# Side-chain requirements of a nanobody designed against NrdH-redoxin

The target is an NrdH-redoxin from Chloroflexota, a small redox protein of the thioredoxin fold. The binder is a 120-residue nanobody, numbered sequentially rather than by an antibody scheme. All structures and effects described here come from a prediction model and may not reflect real binding.

Target sequence: MARSFPVGRVDLSKEVVKLRKVKLYALSTCGWCRKTKRFLDANNVDYEYEYVDLLTGNDKVRALAEVEQYNPRKSFPTVVVQNGDTHVVIGYKESRLREVLGL

Starting nanobody: QVQLQESGGGLVQAGGSLRLSCAASGSVFRMSNMGWYRQAPGKQRELVAHSISEDNIKYADSVKGRFTISRDNAKNTVYLQMNSLKPEDTAVYYCNALLQLDEDYARYYWGQGTQVTVSS

Structure prediction before any mutation:
């Protein structure tokens, strides 16, 4: 989210960003993960991402446990959208991402 | 069914050596991003050695110079050579690896674990 809003208006995009969390679990060597990241970037989605293959130690153990909680197969990409409900998109799926993200 | 299976654990005196193996079974195109972790009773699983890539290997400070991670790609197997073992190395050792199952997708697997016990 990069837009400024005038004083005295409710910034609905800020409220959505504060209520919605989007996280991409990816591999740095994965073409489908790169396509997913490009799709999110092109649609100006505010998201966090981790390249799980580049993590080590405690961060790797934590990230794998997080992925497994949402995707027991621990495959990539895995996108988790939390907006009051939790939605998980496994693999590169533009139609499903648009649906889940309101695009 | 794809699995990772550790072997080579056991009881050894302090100062001794062990070689752990972890083999992937089933239809696996490629095994990569291999690591060894260990867990002692009541503790969290911790890093021992991680081959992030062939040229990027990280060891826990407590094992540097004593342990070496290596691989045999033809056998889809990763090894941990453990030398100069100490009682504090006592733990269940788990392998972790990224197994590529087809051209497009890979998954992380954990092995079942193998017990290493180092007596003083």
């Amino acid at each position: 989210m990069a837009r400024s809003f005038p004083v005295g208006r409710v910034d609905l995009s800020k409220e959505v960003v504060k209520l919605r969390k989007v996280k991409l679990y990816a591999l740095s060597t994965c073409g489908w993960c790169r396509k997913t990241k490009r799709f999110l970037d092109a649609n100006n989605v505010d998201y966090e991402y981790e390249y799980v293959d580049l993590l080590t130690g405690n961060d790797k153990v934590r990230a794998l446990a997080e992925v497994e909680q949402y995707n027991p197969r621990k495959s990539f990409p895995t996108v988790v959208v939390q907006n009051g409900d939790t939605h998980v998109v496994i693999g590169y799926k533009e139609s499903r991402l648009r649906e889940v993200l309101g695009l | 069914q794809v699995q990772l299976q550790e072997s080579g654990g056991g009881l050894v005196q302090a100062g001794g050596s062990l070689r752990l193996s972890c083999a992937a079974s089933g239809s696996v195109f490629r095994m990569s991003n291999m690591g060894w972790y260990r867990q002692a009773p009541g503790k969290q699983r911790e890093l021992v050695a991680h081959s992030i890539s062939e040229d990027n290997i990280k060891y826990a400070d407590s094992v540097k110079g004593r342990f070496t991670i290596s691989r045999d790609n033809a056998k889809n197997t990763v090894y941990l050579q453990m030398n100069s073992l100490k009682p504090e190395d006592t733990a269940v050792y788990y392998c972790n690896a990224l197994l590529q199952l087809d051209e497009d997708y890979a998954r992380y697997y954990w092995g079942q674990g193998t017990q290493v016990t180092v007596s003083s």

The site comprises target W32, the stretch from V52 to L64, and the R73–F76 loop, with L27 nearby. Each mutant is compared with the parent sequence, meaning the best design so far. Mutated positions always belong to the nanobody.

## I52→T and A106→G

In CDR2, I52 grazes target D53, L54 and T56, while A106 in CDR3 lightly touches target L27 and K74–F76. Relative to the parent sequence, this mutant probably binds far worse. No reliable pose emerges, so contacts cannot explain the loss.

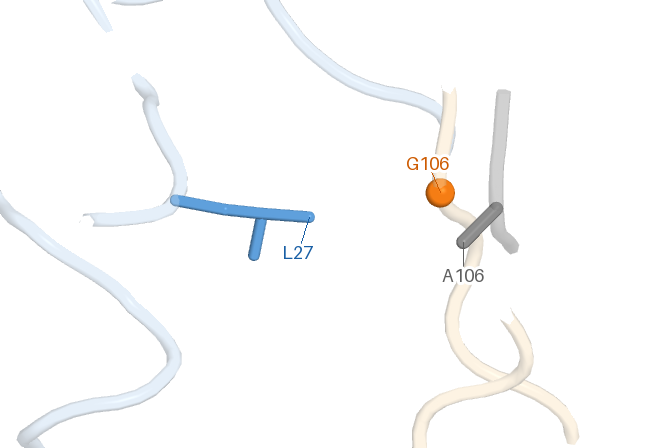
A106→G near target L27, with the old side chain gray, the new one orange and target residues blue. The close-ups each come from a single predicted structure, whose polar contacts are dashed; the text goes by what most predictions agree on, which may be fewer bonds.

## N96→V, R107→G and Y109→F

R107 lies against target S75 and the like-charged R73; N96 brushes target K60 and L64, and Y109 target K74. Against the parent sequence, the mutant likely loses heavily on binding. G107 scarcely reaches the loop, and nanobody H50 loses its hydrogen bonds to target T56 and K60. Lost packing may outweigh any relief of repulsion.

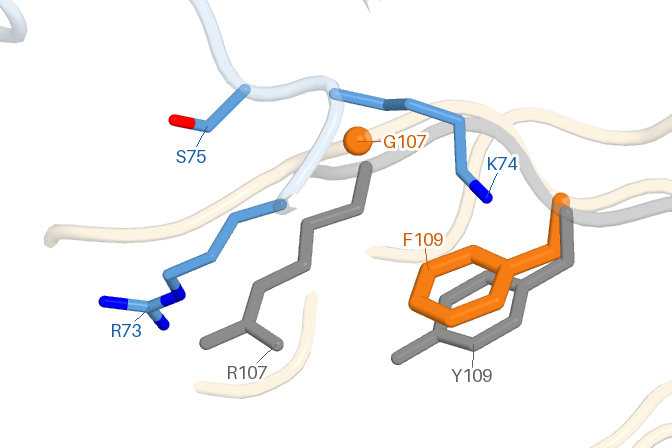
R107→G and Y109→F beside target R73, K74 and S75.

## D104→M and Y108→E

D104 hydrogen-bonds to target W32. Y108 contacts target V52, K60, L64, K74 and F76, hydrogen-bonding to K60 and the K74 backbone. This pair is probably far looser than the parent sequence. E108 forms a salt bridge with target K60, but the pose shifts and framework contacts with target G57 and V61 disappear. The new charge pair apparently cannot compensate.

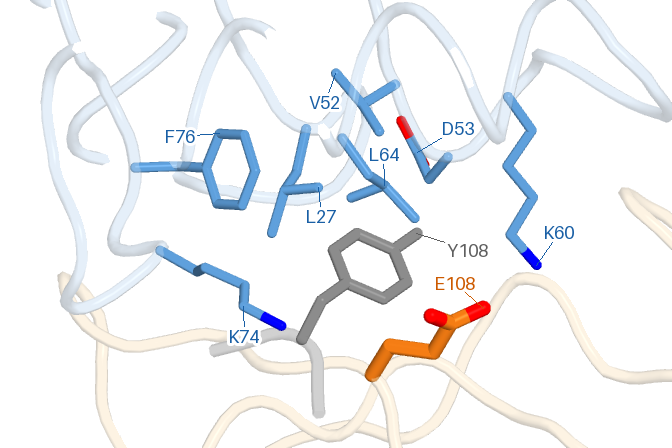
Y108→E among target V52, K60, L64, K74 and F76.

## I52→M, R107→I and Y108→N

I52 borders target L54, while R107 and Y108 hold the target's R73–F76 loop. With these mutations in place, predicted binding falls sharply. The nanobody relocates, I107 meeting target K14 and N108 target E15 and V17, which suggests that the original grip is lost.

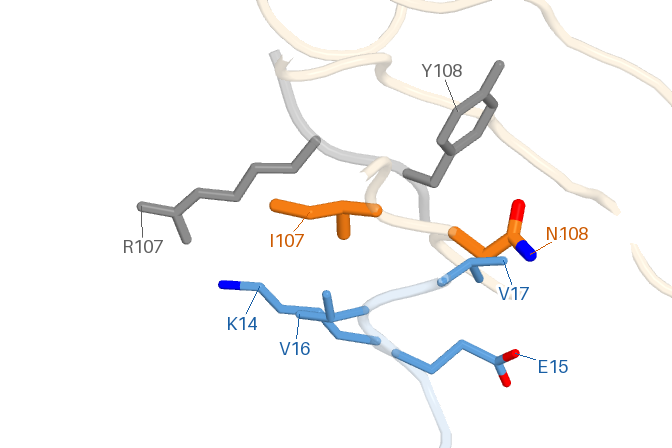
Y108→N and R107→I near target K14–V17, with the two binders superposed.

## K58→Q, L98→Y and Y108→K

K58 rests on target T56, L98 on target L27, and Y108 against target K60. Introduced into the parent sequence, these mutations produce a large predicted loss in binding. The model finds no dependable pose. Crowding by Y98, or repulsion between K108 and target K60, could contribute.

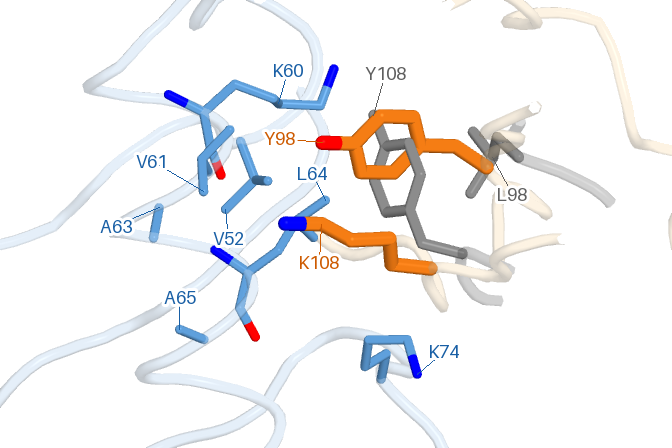
Y108→K and L98→Y overlaid on the parent pose, near target V52, K60, L64 and K74.

## I52→L, S53→T and R107→Q

I52 skims target D53, L54 and T56, S53 has no stable contact, and R107 faces target R73. For this mutant, the model expects binding to fall. Q107 still packs on target R73 and S75, but L52 grazes only target D53, and nanobody H50 loses its bond to target K60. Removing the like charge evidently guarantees no gain.

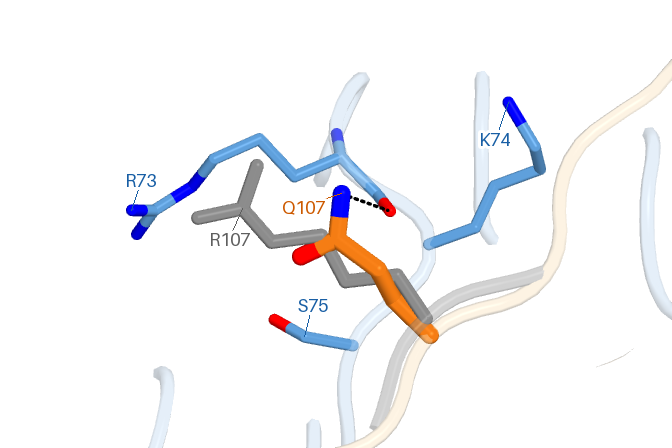
R107→Q beside target R73, K74 and S75.

## N33→R, N96→H and Y108→E

In CDR1, N33 hydrogen-bonds to target K60 and the D53 backbone; N96 and Y108 also touch that lysine. Relative to the parent sequence, the mutant probably binds much worse. Its pose is unresolved, although an arginine facing target K60 is plausibly unfavorable.

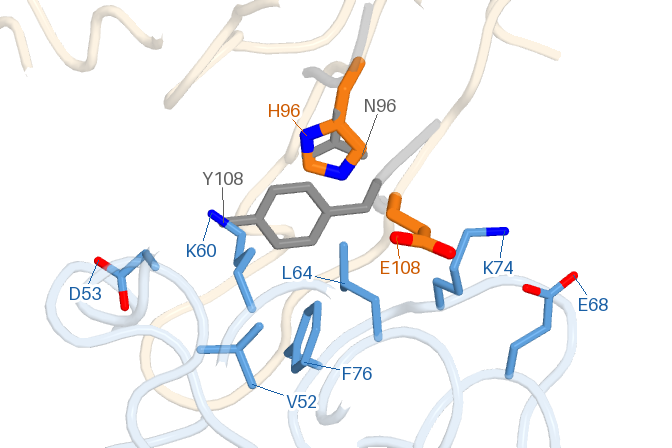
Y108→E and N96→H overlaid on the parent pose, near target K60, L64 and E68.

## D104→W, A106→W and R107→Y

D104 bonds to target W32, while A106 and R107 line the target's R73–F76 loop. Against the parent sequence, this aromatic trio likely loses by a wide margin. Similar neighbors remain, but position 104 loses its hydrogen bond and nanobody L47 leaves target G57. The added bulk seems to buy little packing.

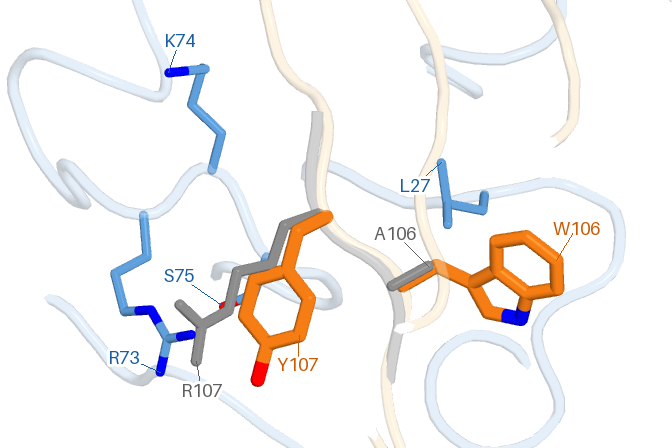
R107→Y and A106→W beside target L27 and R73–F76.

## N33→D and Q100→M

N33 bonds to target D53 and K60, whereas Q100 has no persistent partner. This mutant is probably tighter than the parent sequence, and both mutations are carried forward. D33 forms a salt bridge with target K60, and framework Y37 and L47 gain packing on target L64, T56 and K60. Since M100 makes no stable contact, the charge pair is the likelier cause, though it is not tested alone.

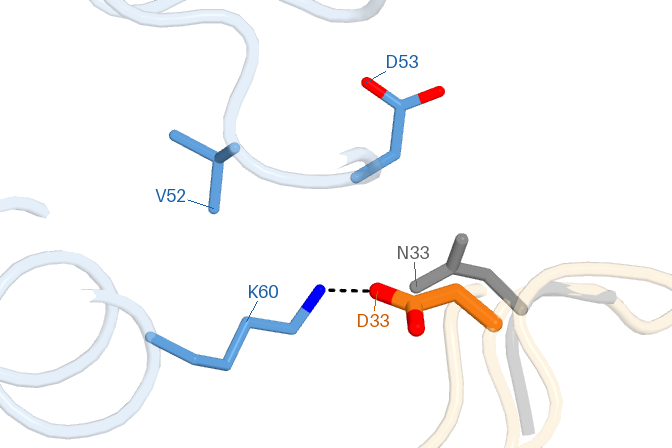
N33→D beside target V52, D53 and K60.

## D33→Y, I52→Y and L98→I

D33 pairs with target K60, I52 now packs against target L54, and L98 meets target L27. With these mutations in place, predicted binding drops steeply. No credible pose is found. Tyrosine cannot keep the salt bridge, and two new rings may crowd the interface.

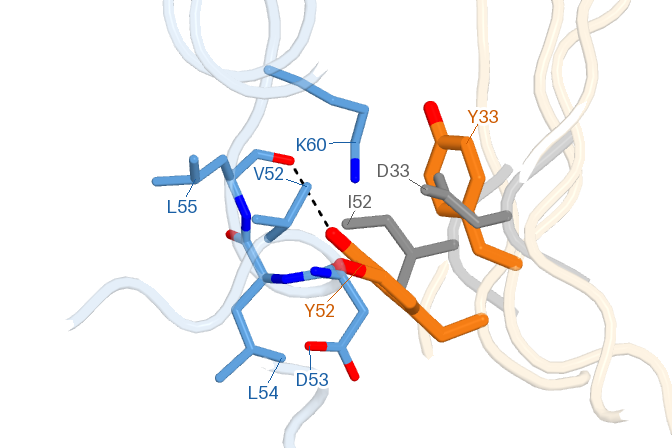
I52→Y and D33→Y near target V52–L55 and K60.

## S32→G, K58→N and A106→G

S32 has no lasting contact, K58 now only brushes target T56, and A106 skims target L27 and K74–F76. Introduced into the parent sequence, the mutations produce a predicted gain in binding, and all are retained. G106 makes a backbone hydrogen bond with target F76, N58 packs on target T56, and nanobody R30 bonds to target T29. Glycine may allow a closer approach, but its earlier failure alongside I52→T suggests that context matters.

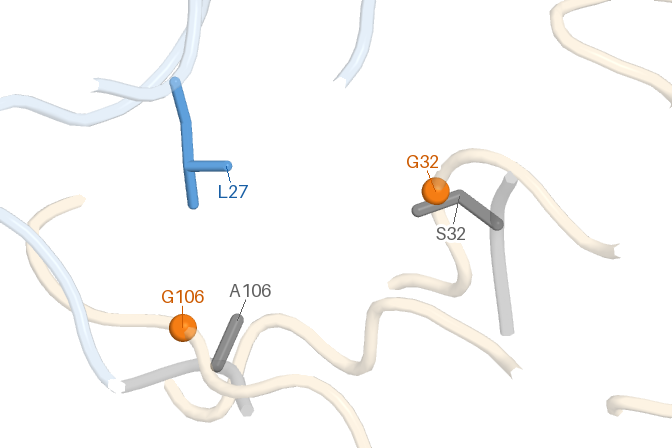
A106→G and S32→G, with target L27 shown.

## D33→E, L98→I and Y108→R

D33 and Y108 both engage target K60, and L98 touches target L27. For this mutant, the model expects binding to fall substantially. The nanobody moves to target Q69, Y70, T86 and V88. Keeping an acid at position 33 is therefore insufficient here, perhaps because glutamate is too long or R108 repels the lysine.

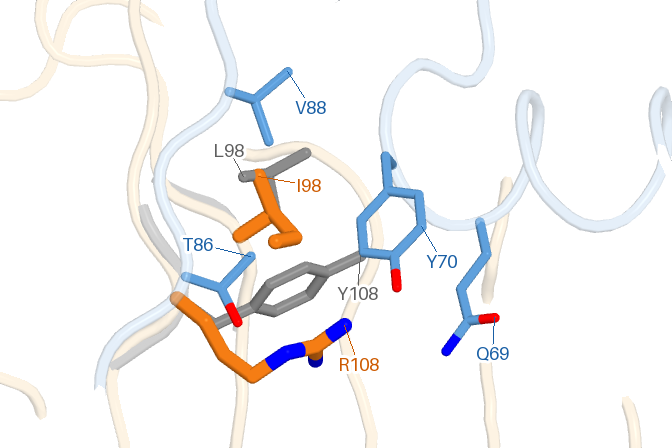
Y108→R and L98→I near target Q69, Y70, T86 and V88, with the two binders superposed.

## M31→L and D104→Y

M31 makes no steady contact; D104 rests on target G31 and W32 and now bonds to W32 backbone to backbone. Relative to the parent sequence, the mutant probably binds about the same, and it is not retained. Y104 preserves these contacts, although nanobody Y105 leaves target W32. The tolerance probably reflects a bond that needs no particular side chain.

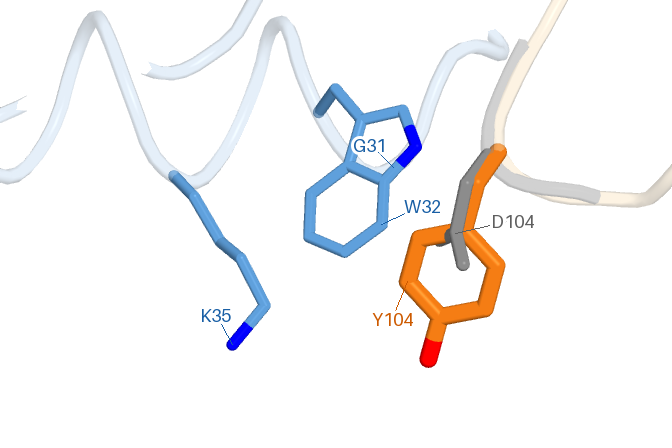
D104→Y beside target G31, W32 and K35.

## D33→L, N58→L and Y108→S

D33 pairs with target K60, N58 lies on target T56, and Y108 spans target V52 to F76. Against the parent sequence, this mutant likely loses on binding. The pose changes, with S108 bonding to target T86 and L33 grazing target Q69. Leucine's inability to form the salt bridge is a plausible cause.

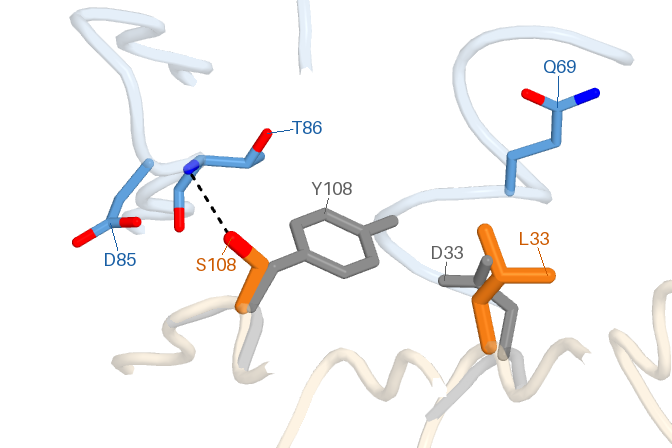
Y108→S and D33→L near target Q69, D85 and T86, with the two binders superposed.

## D102→S, E103→P and Y108→S

D102 has no stable partner, E103 makes a backbone bond with target G31, and Y108 retains its broad contacts. This mutant is probably tighter than the parent sequence, and all three mutations are kept. P103 and S108 preserve the backbone bonds to target G31 and K74, while nanobody Y37 regains target V61 and L64. The tyrosine ring is thus dispensable here, where D33 is present. Proline may stiffen CDR3, but no mutation can be credited individually.

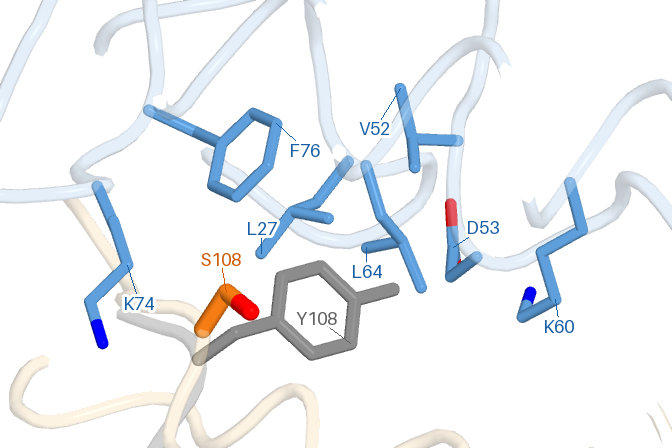
Y108→S among target V52, K60, L64, K74 and F76.

## D104→I, R107→Q and S108→W

D104 bonds to the backbone of target G31 and W32, R107 lies on target K74 and S75, and S108 bonds to the K74 backbone. With these mutations in place, predicted binding falls markedly. No pose is trustworthy, leaving the cause uncertain, and the parent sequence stands.

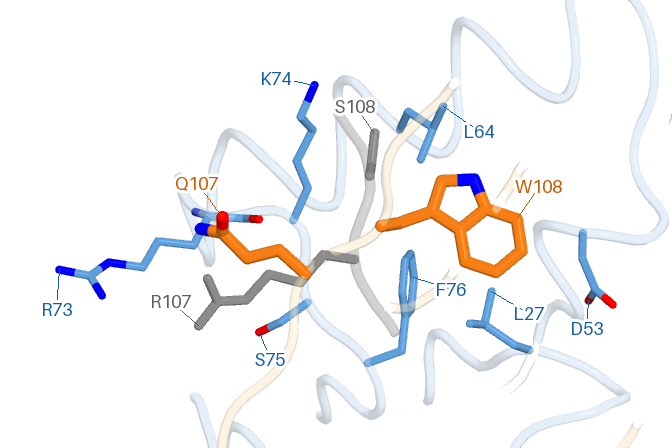
S108→W and R107→Q near target L64 and R73–F76.

## What the target favors

The best design carries S32→G, N33→D, K58→N, Q100→M, D102→S, E103→P, A106→G and Y108→S. It has a confidently modelled interface and is predicted to bind far better than the starting nanobody.

Final nanobody: QVQLQESGGGLVQAGGSLRLSCAASGSVFRMGDMGWYRQAPGKQRELVAHSISEDNINYADSVKGRFTISRDNAKNTVYLQMNSLKPEDTAVYYCNALLMLSPDYGRSYWGQGTQVTVSS

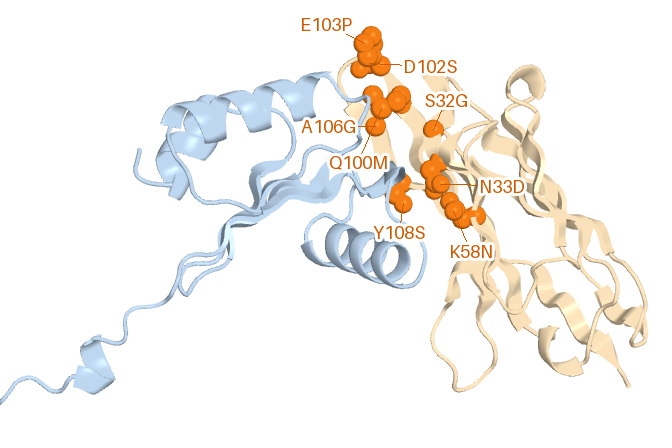
The final complex, with the target pale blue, the binder pale orange and side chains that differ from the start as orange spheres.

The predictions favor a short acid at nanobody position 33, facing target K60. They also favor a CDR3 that bonds through its backbone: positions 103 and 104 to target G31 and W32, glycine 106 to target F76, and position 108, where serine suffices, to target K74.

Around these bonds, nonpolar side chains supply packing: L98 on target L27, V52 and F76, M100 on target C30, I52 on target L54, and Y105 on target W32. Framework Y37, L47 and W110 cover the target from T56 to L64, and H50 hydrogen-bonds to target T56.

The predictions argue against replacing D33, I52, L98 or R107, putting a charge at position 108, or adding several bulky residues at once. Each of these changes appears only in combination with others, so the cautions apply more firmly to those combinations than to any single mutation.